Q: The target is a DUF600 domain-containing protein: MTKIFEDEFMEVQSDMVSLCLEYIESKADNIYIYASNENNSLTFNVFFEIKGQIATTNEVNKILSSLNMKVDDSIERRRAILKIGVQDLQKIISICTKYNQPVPTEMKLVYNVNSNSLDAHYQYENIYSNTDKASYDIFSEWMQQIKNK

The starting minibinder is: RLRVFRYSDDRGLIVIVSVQPNDDDDDALDVRVRVILNGNVLVNRRIIIPGDEQIILIRLPDLGIDVYVFIFRLDDDGRIVVFIEVDYDDDQ

Predicted complex (target, then binder):
């Protein structure tokens, strides 16, 4: 049975979401995942929306504590999720290459926890490497846009 | 101010990560990653990081080497901690 490109791609994308959902123990309303691949430099990061407030992995307990909730935000756990996330991005690249499909330079995933719905946006041209910005500048700009809406 | 983090192993790989505040943005970090194999500089990249935690995976696919650089800001005093991990393709 032939496994099609879209099935393999969506499976890894789902793994990225599940990774972040497990970190936050489903206690967020939205999960925002950023993955970047330019010039053999890969990055992965995430921020969460919890009751209208935006927090990164090391900030979530500041919000959750006001809700009488907590997650394990140890540096070891945060290191593990970043590593697994970037390894998932490596799998995306491998899948795209395997099926002779364009390889994304940028993935922006927005997962709504309550509706179990995912919006995914992809870029295929370099975003930052031909500019004076880093990939993290792009992530930070995105997070600020969400905070301001 | 300038902080330097180093990895080395018995296969001749050296990874050096230098971190300092960015002159233009006090919240940003100016990071340089150098990857050296048997005295040969394979990577010398400058990266600007706007102050939050990050991972950078630098791939050297022709050599089967993946270099992971993790950059964390400690909550208790704001110090920067860098972890360096290296994975080799075991087919070699």
């Amino acid at each position: 049975m032939t496994k099609i490109f879209e099935d393999e791609f969506m499976e890894v994308q789902s793994d990225m979401v599940s990774l972040c959902l497990e970190y936050i123990e489903s206690k967020a309303d939205n999960i925002y995942i950023y993955a970047s691949n330019e010039n053999n430099s890969l990055t992965f990061n995430v921020f969460f929306e919890i009751k209208g407030q935006i927090a990164t992995t090391n900030e979530v307990n500041k919000i959750l504590s006001s809700l009488n909730m907590k997650v394990d935000d140890s540096i070891e756990r945060r290191r593990a999720i970043l590593k697994i996330g970037v390894q998932d991005l490596q799998k995306i690249i491998s899948i795209c290459t395997k099926y002779n499909q364009p390889v994304p330079t940028e993935m922006k995933l927005v997962y709504n926890v309550n509706s179990n719905s995912l919006d995914a946006h992809y870029q295929y041209e370099n975003i930052y490497s031909n500019t004076d910005k880093a990939s993290y500048d792009i992530f930070s700009e995105w997070m600020q846009q969400i905070k301001n809406k | 101010r300038l902080r330097v983090f180093r990895y080395s192993d018995d296969r001749g790989l050296i990874v050096i990560v230098s971190v300092q505040p960015n002159d233009d943005d006090d919240d940003a970090l100016d990071v340089r990653v150098r990857v050296i194999l048997n005295g040969n500089v394979l990577v010398n990249r400058r990266i600007i990081i706007p102050g939050d935690e990050q991972i950078i995976l630098i791939r050297l696919p022709d050599l089967g080497i993946d270099v992971y650089v993790f950059i964390f800001r400690l909550d208790d005093d704001g110090r920067i901690v860098v972890f360096i991990e290296v994975d080799y393709d075991d087919d070699q």

A: All structures and outcomes here are computed predictions, not measurements.

Q: Compared with the start, our first reference, does the binder mutant with L57→K and F70→R have improved binding?

A: No, predicted binding declines sharply. L57 lies against target L42, V86 and Q90, and F70 against target R79 and K83. The mutant cannot be placed reliably, perhaps because it brings positive charges to a largely hydrophobic patch and a basic one.

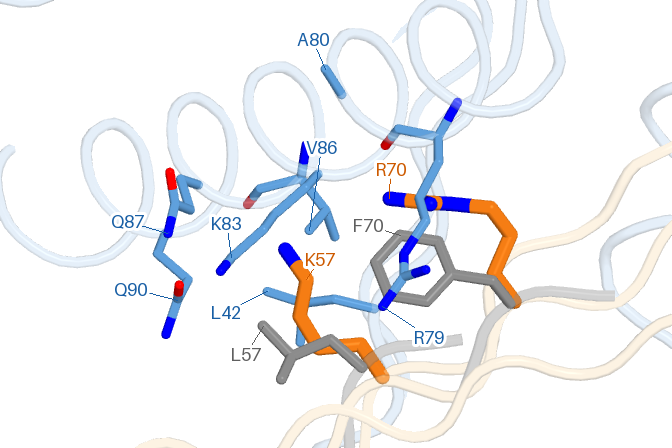
L57→K and F70→R on the earlier pose, with old side chains gray, new ones orange, and target L42, R79, K83, V86 and Q90 blue. The close-ups each come from a single predicted structure, whose polar contacts are dashed; the text counts only contacts that most of the models share.

Q: Does F83→V bring about stronger binding?

A: No, modelled binding roughly matches the reference, which stays. F83 rests on target I75 and R79, whereas valine only grazes the arginine, so the ring seems dispensable.

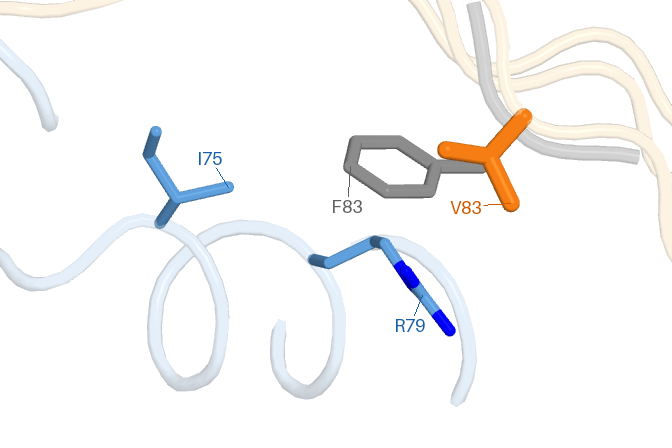
F83→V beside target I75 and R79.

Q: Would R79→D, in the binder's own chain, disrupt binding?

A: No, it greatly enhances predicted binding, and this mutant becomes the reference. Neither side chain steadily touches the target. Elsewhere, binder I48 meets target A134, while binder I49, P50 and Q54 leave target Y136. These contacts don't explain the gain, though a more negative binder may suit the target helix bearing R78, R79 and K83.

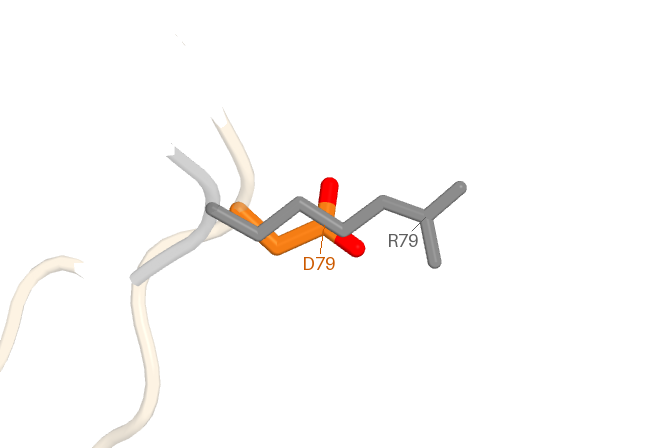
Binder R79→D, with no target residue near enough to draw.

Q: Does the Q54→L mutant show enhanced affinity?

A: No, computed affinity is comparable, so Q54 stays. The glutamine only brushes the target, while leucine settles against target Y136, as do binder I49 and P50. Losses elsewhere, including binder E53's backbone hydrogen bond to target N45, may offset that packing.

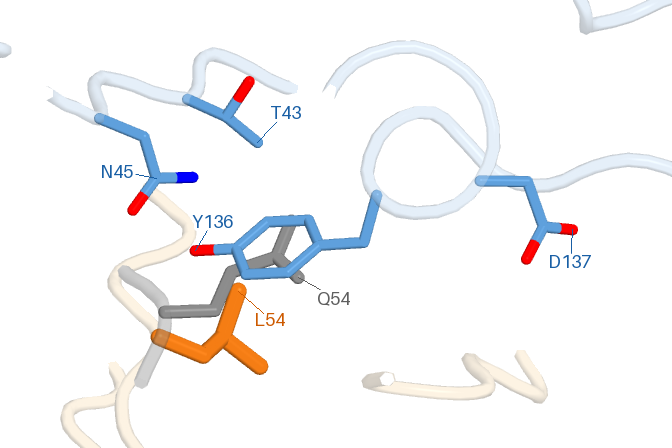
Q54→L near target T43, N45, Y136 and D137.

Q: What impact do L57→I and F83→D have on binding strength?

A: Predicted strength falls steeply, and both are dropped. Isoleucine keeps the backbone hydrogen bond to target L42 but no longer packs against it. Aspartate trades the ring's contacts with target I75 and R79 for a salt bridge to that arginine. Lost nonpolar contact at either site could be responsible.

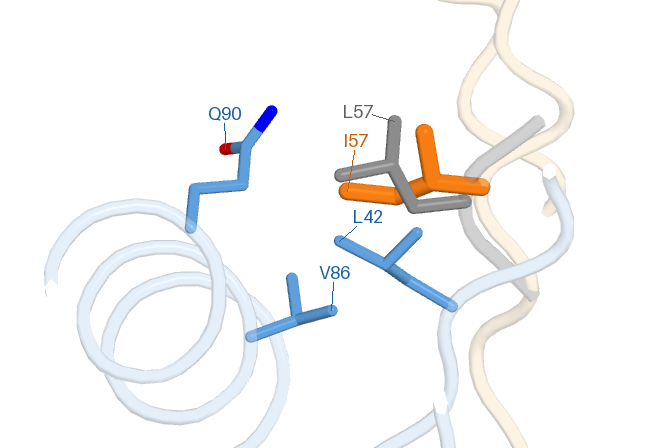
L57→I with target L42, V86 and Q90.

Q: How's binding affected by P50→S and E53→A?

A: Positively, in the prediction, and both carry forward. In a binder loop, proline's packing against target D137 and S140 gives way to a serine hydrogen bond with S140. Alanine keeps the backbone bond to target N45 but gives up the salt bridge to target R78, while binder D52 gains a hydrogen bond to target N58. Neither substitution can be credited alone.

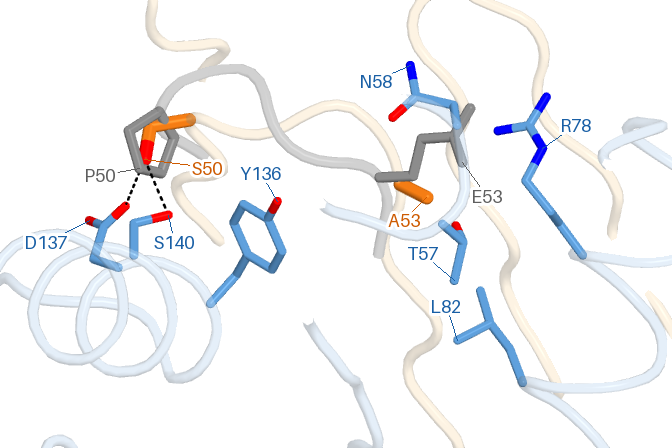
P50→S and E53→A with target N58, R78, D137 and S140.

Q: Against this reference, do R45→N and Y68→T improve binding?

A: No, modelled binding declines, so neither is kept. R45 hydrogen-bonds to target S41 and the N39 backbone. Y68 lies along target K83, V86 and Q87, hydrogen-bonding to the last. Neither replacement holds a steady contact, probably for lack of reach.

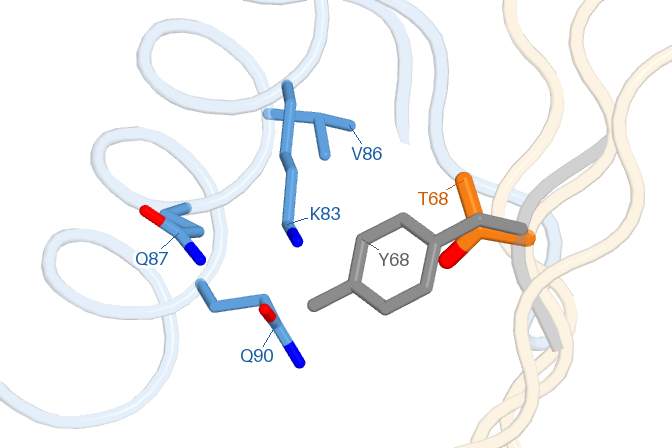
Y68→T with target K83, V86, Q87 and Q90.

Q: Do I49→F and A53→E bring about stronger binding?

A: Yes, stronger binding is predicted, making this the reference. Phenylalanine, like isoleucine, leans on target Y136, and may suit that aromatic neighbour better. The restored glutamate bridges to target R78 again, hydrogen-bonds to T57 and touches L82, although binder S50 loses its bond to target S140. The gain belongs to the pair.

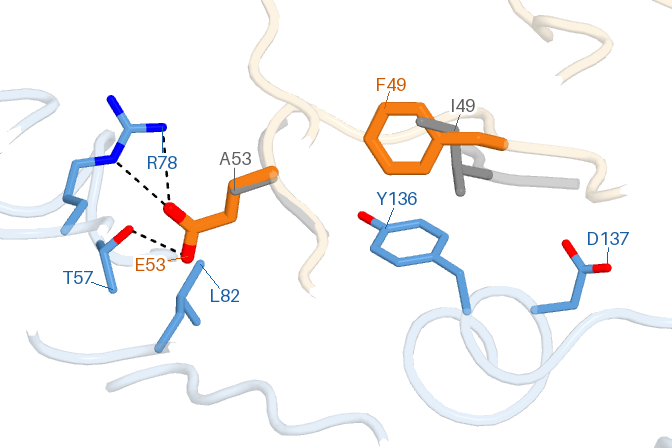
I49→F and A53→E with target T57, R78, L82 and Y136.

Q: Would G51→Y and E53→K disrupt binding?

A: Yes, binding is expected to suffer, and the reference stands. G51 skims target Y136, while tyrosine finds no lasting partner. Lysine loses glutamate's hold on target T57, R78 and L82, and binder F49 and Q54 part from target Y136. Repulsion from target R78 may contribute.

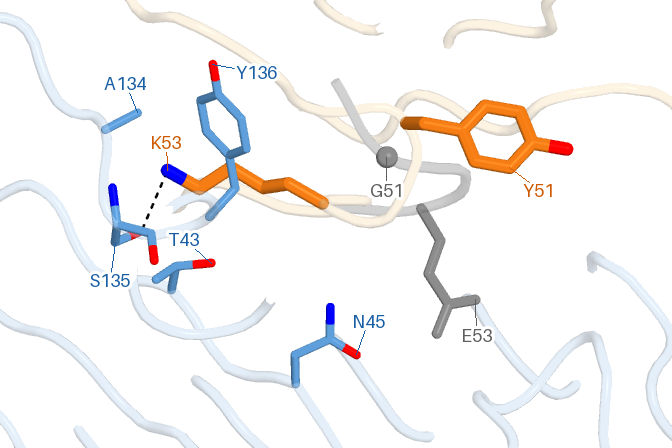
G51→Y and E53→K near target T43, N45 and Y136, with the old binder laid onto the new pose.

Q: Does the mutant with Q54→I and L57→G show enhanced affinity?

A: No, computed affinity is greatly diminished, and both are discarded. Q54 loses its hydrogen bond to target N45 and its contact with Y136, position 57 lets go of target L42, V86 and Q90, and the binder sits differently. Glycine offers no side chain and may loosen the strand, though its effect isn't isolated.

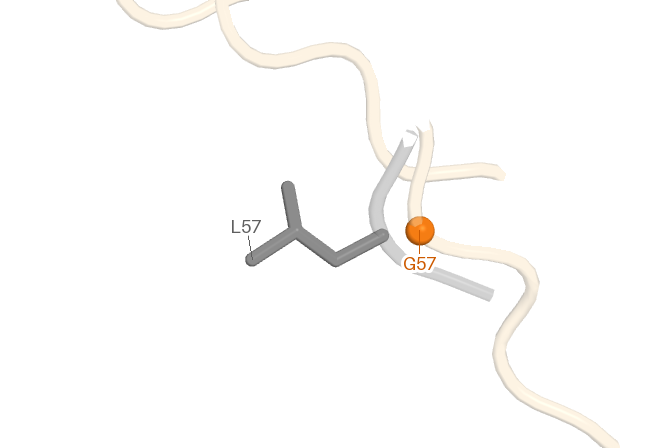
L57→G, with the old binder laid onto the new pose and no target residue close enough to draw.

Q: What is the impact of E85→L on binding strength?

A: Predicted strength decreases sharply, so E85 stays. Glutamate forms salt bridges with target R79 and K83. Leucine cannot, and instead touches target L82 in an altered pose. This single substitution suggests that the charge pairing helps position the binder.

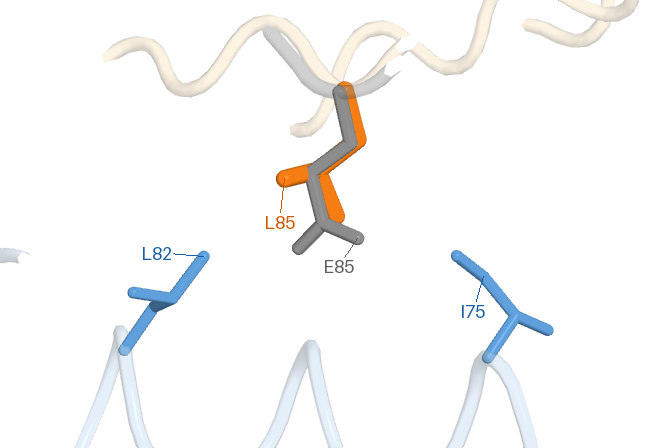
E85→L near target I75 and L82, with the old binder laid onto the new pose.

Q: How's binding affected by I55→F and F70→D?

A: Very negatively, by the prediction, and neither carries forward. I55 nestles among target F44, L82, K83 and V86, whereas phenylalanine loses F44, perhaps fitting poorly. Aspartate gains a salt bridge to target R79 but lacks F70's contact with target K83. The added charge pair apparently cannot make up for the disturbed packing.

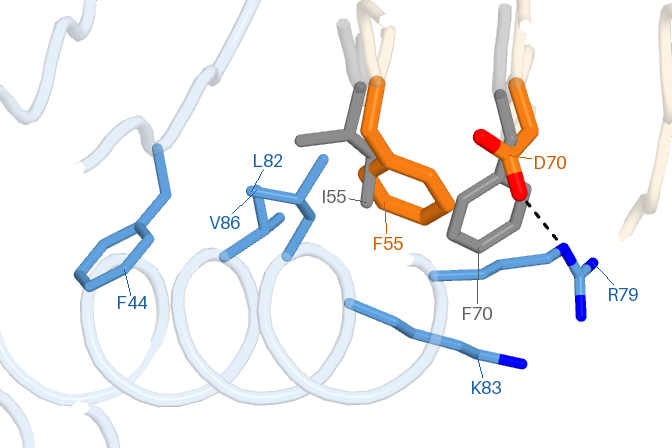
I55→F and F70→D with target F44, R79, L82, K83 and V86.

Q: Compared with the reference, do E53→S and Q54→K improve binding?

A: No, modelled binding is on a par, and the reference is unchanged. Serine exchanges the links to target T57 and R78 for a backbone bond to N45, while lysine loses glutamine's hold on target N45 and Y136. New hydrogen bonds, from binder S50 to target D137 and binder D52 to target T56, may compensate.

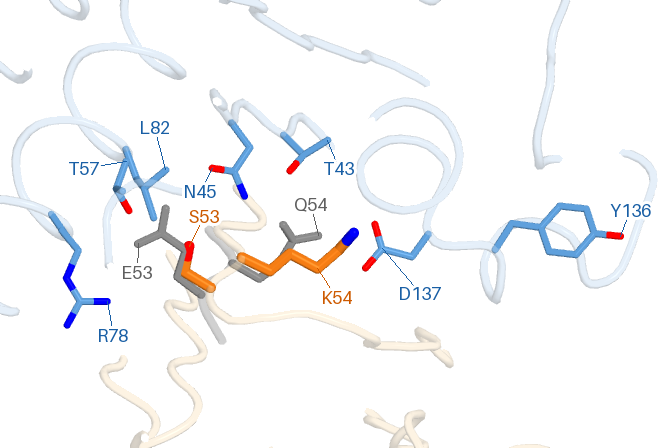
E53→S and Q54→K with target N45, T57, R78, Y136 and D137.

Q: Does I58→V bring about stronger binding?

A: No, predicted binding weakens greatly, so I58 remains. Isoleucine only grazes target N40 and S41, and valine has no stable contact. Binder F49 and Q54 also slip from target Y136, and binder E53 stops packing against target T57. The local contacts don't explain so large a loss.

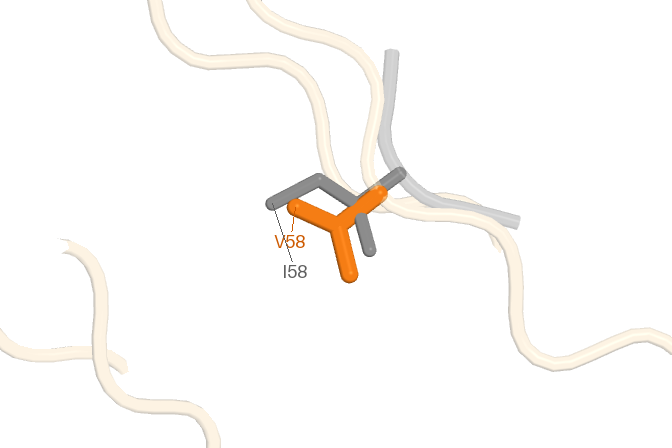
I58→V, with the old binder laid onto the new pose and no target residue within drawing range.

Q: Would I58→Y disrupt binding?

A: Yes, computed binding is weaker, though less so than with valine, and the mutant is set aside. Tyrosine makes no steady contact in place of isoleucine's faint ones, and the pose changes. Isoleucine may support the strand whose L57 and R59 pair with the target's backbone.

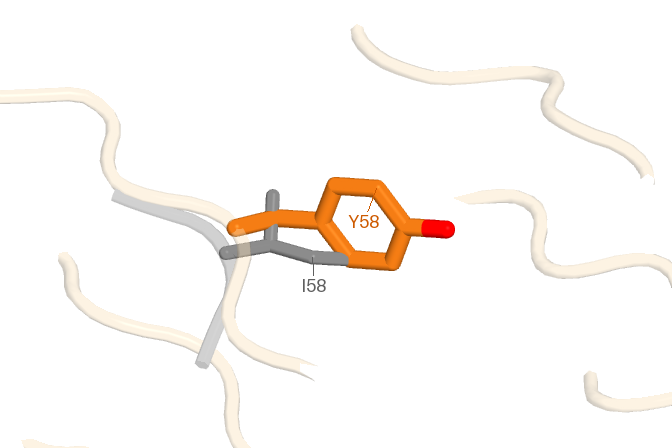
I58→Y, with the old binder laid onto the new pose and no target residue near enough to show.

Q: Which design is best overall?

A: The one carrying I49→F, P50→S and R79→D, with E53 restored. It has a confidently modelled interface and is predicted to bind far better than the start: RLRVFRYSDDRGLIVIVSVQPNDDDDDALDVRVRVILNGNVLVNRRIIFSGDEQIILIRLPDLGIDVYVFIFRLDDDGDIVVFIEVDYDDDQ

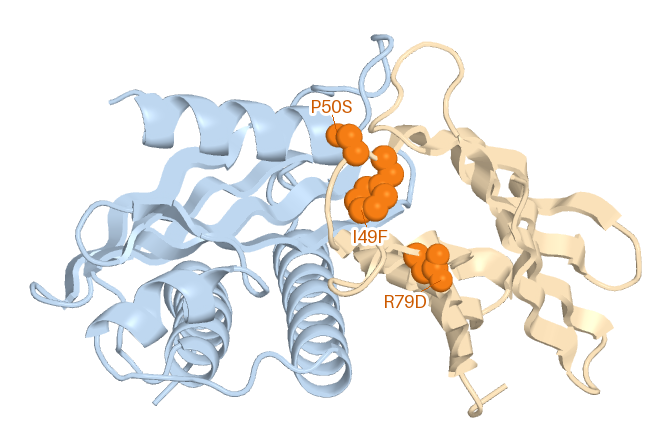
The final complex, with the target pale blue, the binder pale orange and side chains that differ from the start as orange spheres.

Q: What does this target want from a binder?

A: The predictions favor a strand that pairs with target L42 and N40 through the backbones of binder L57 and R59, with aliphatic I55 and L57 packed around target V86. Binder aromatics Y68, F70 and F72 cover the target helix, and acidic E85 meets its R79 and K83. Binder position 79 does better with aspartate than arginine, despite making no steady contact. At the edge, binder R45 reaches target N39 and S41, and binder F49 meets target Y136.

Binder positions 53, 54 and 83 tolerate some variation. The predictions argue against making E85 hydrophobic or replacing I58 with valine or tyrosine. On the less certain evidence of paired substitutions, they also disfavor replacing L57, enlarging I55, shortening R45 and Y68, or putting either charge at position 70.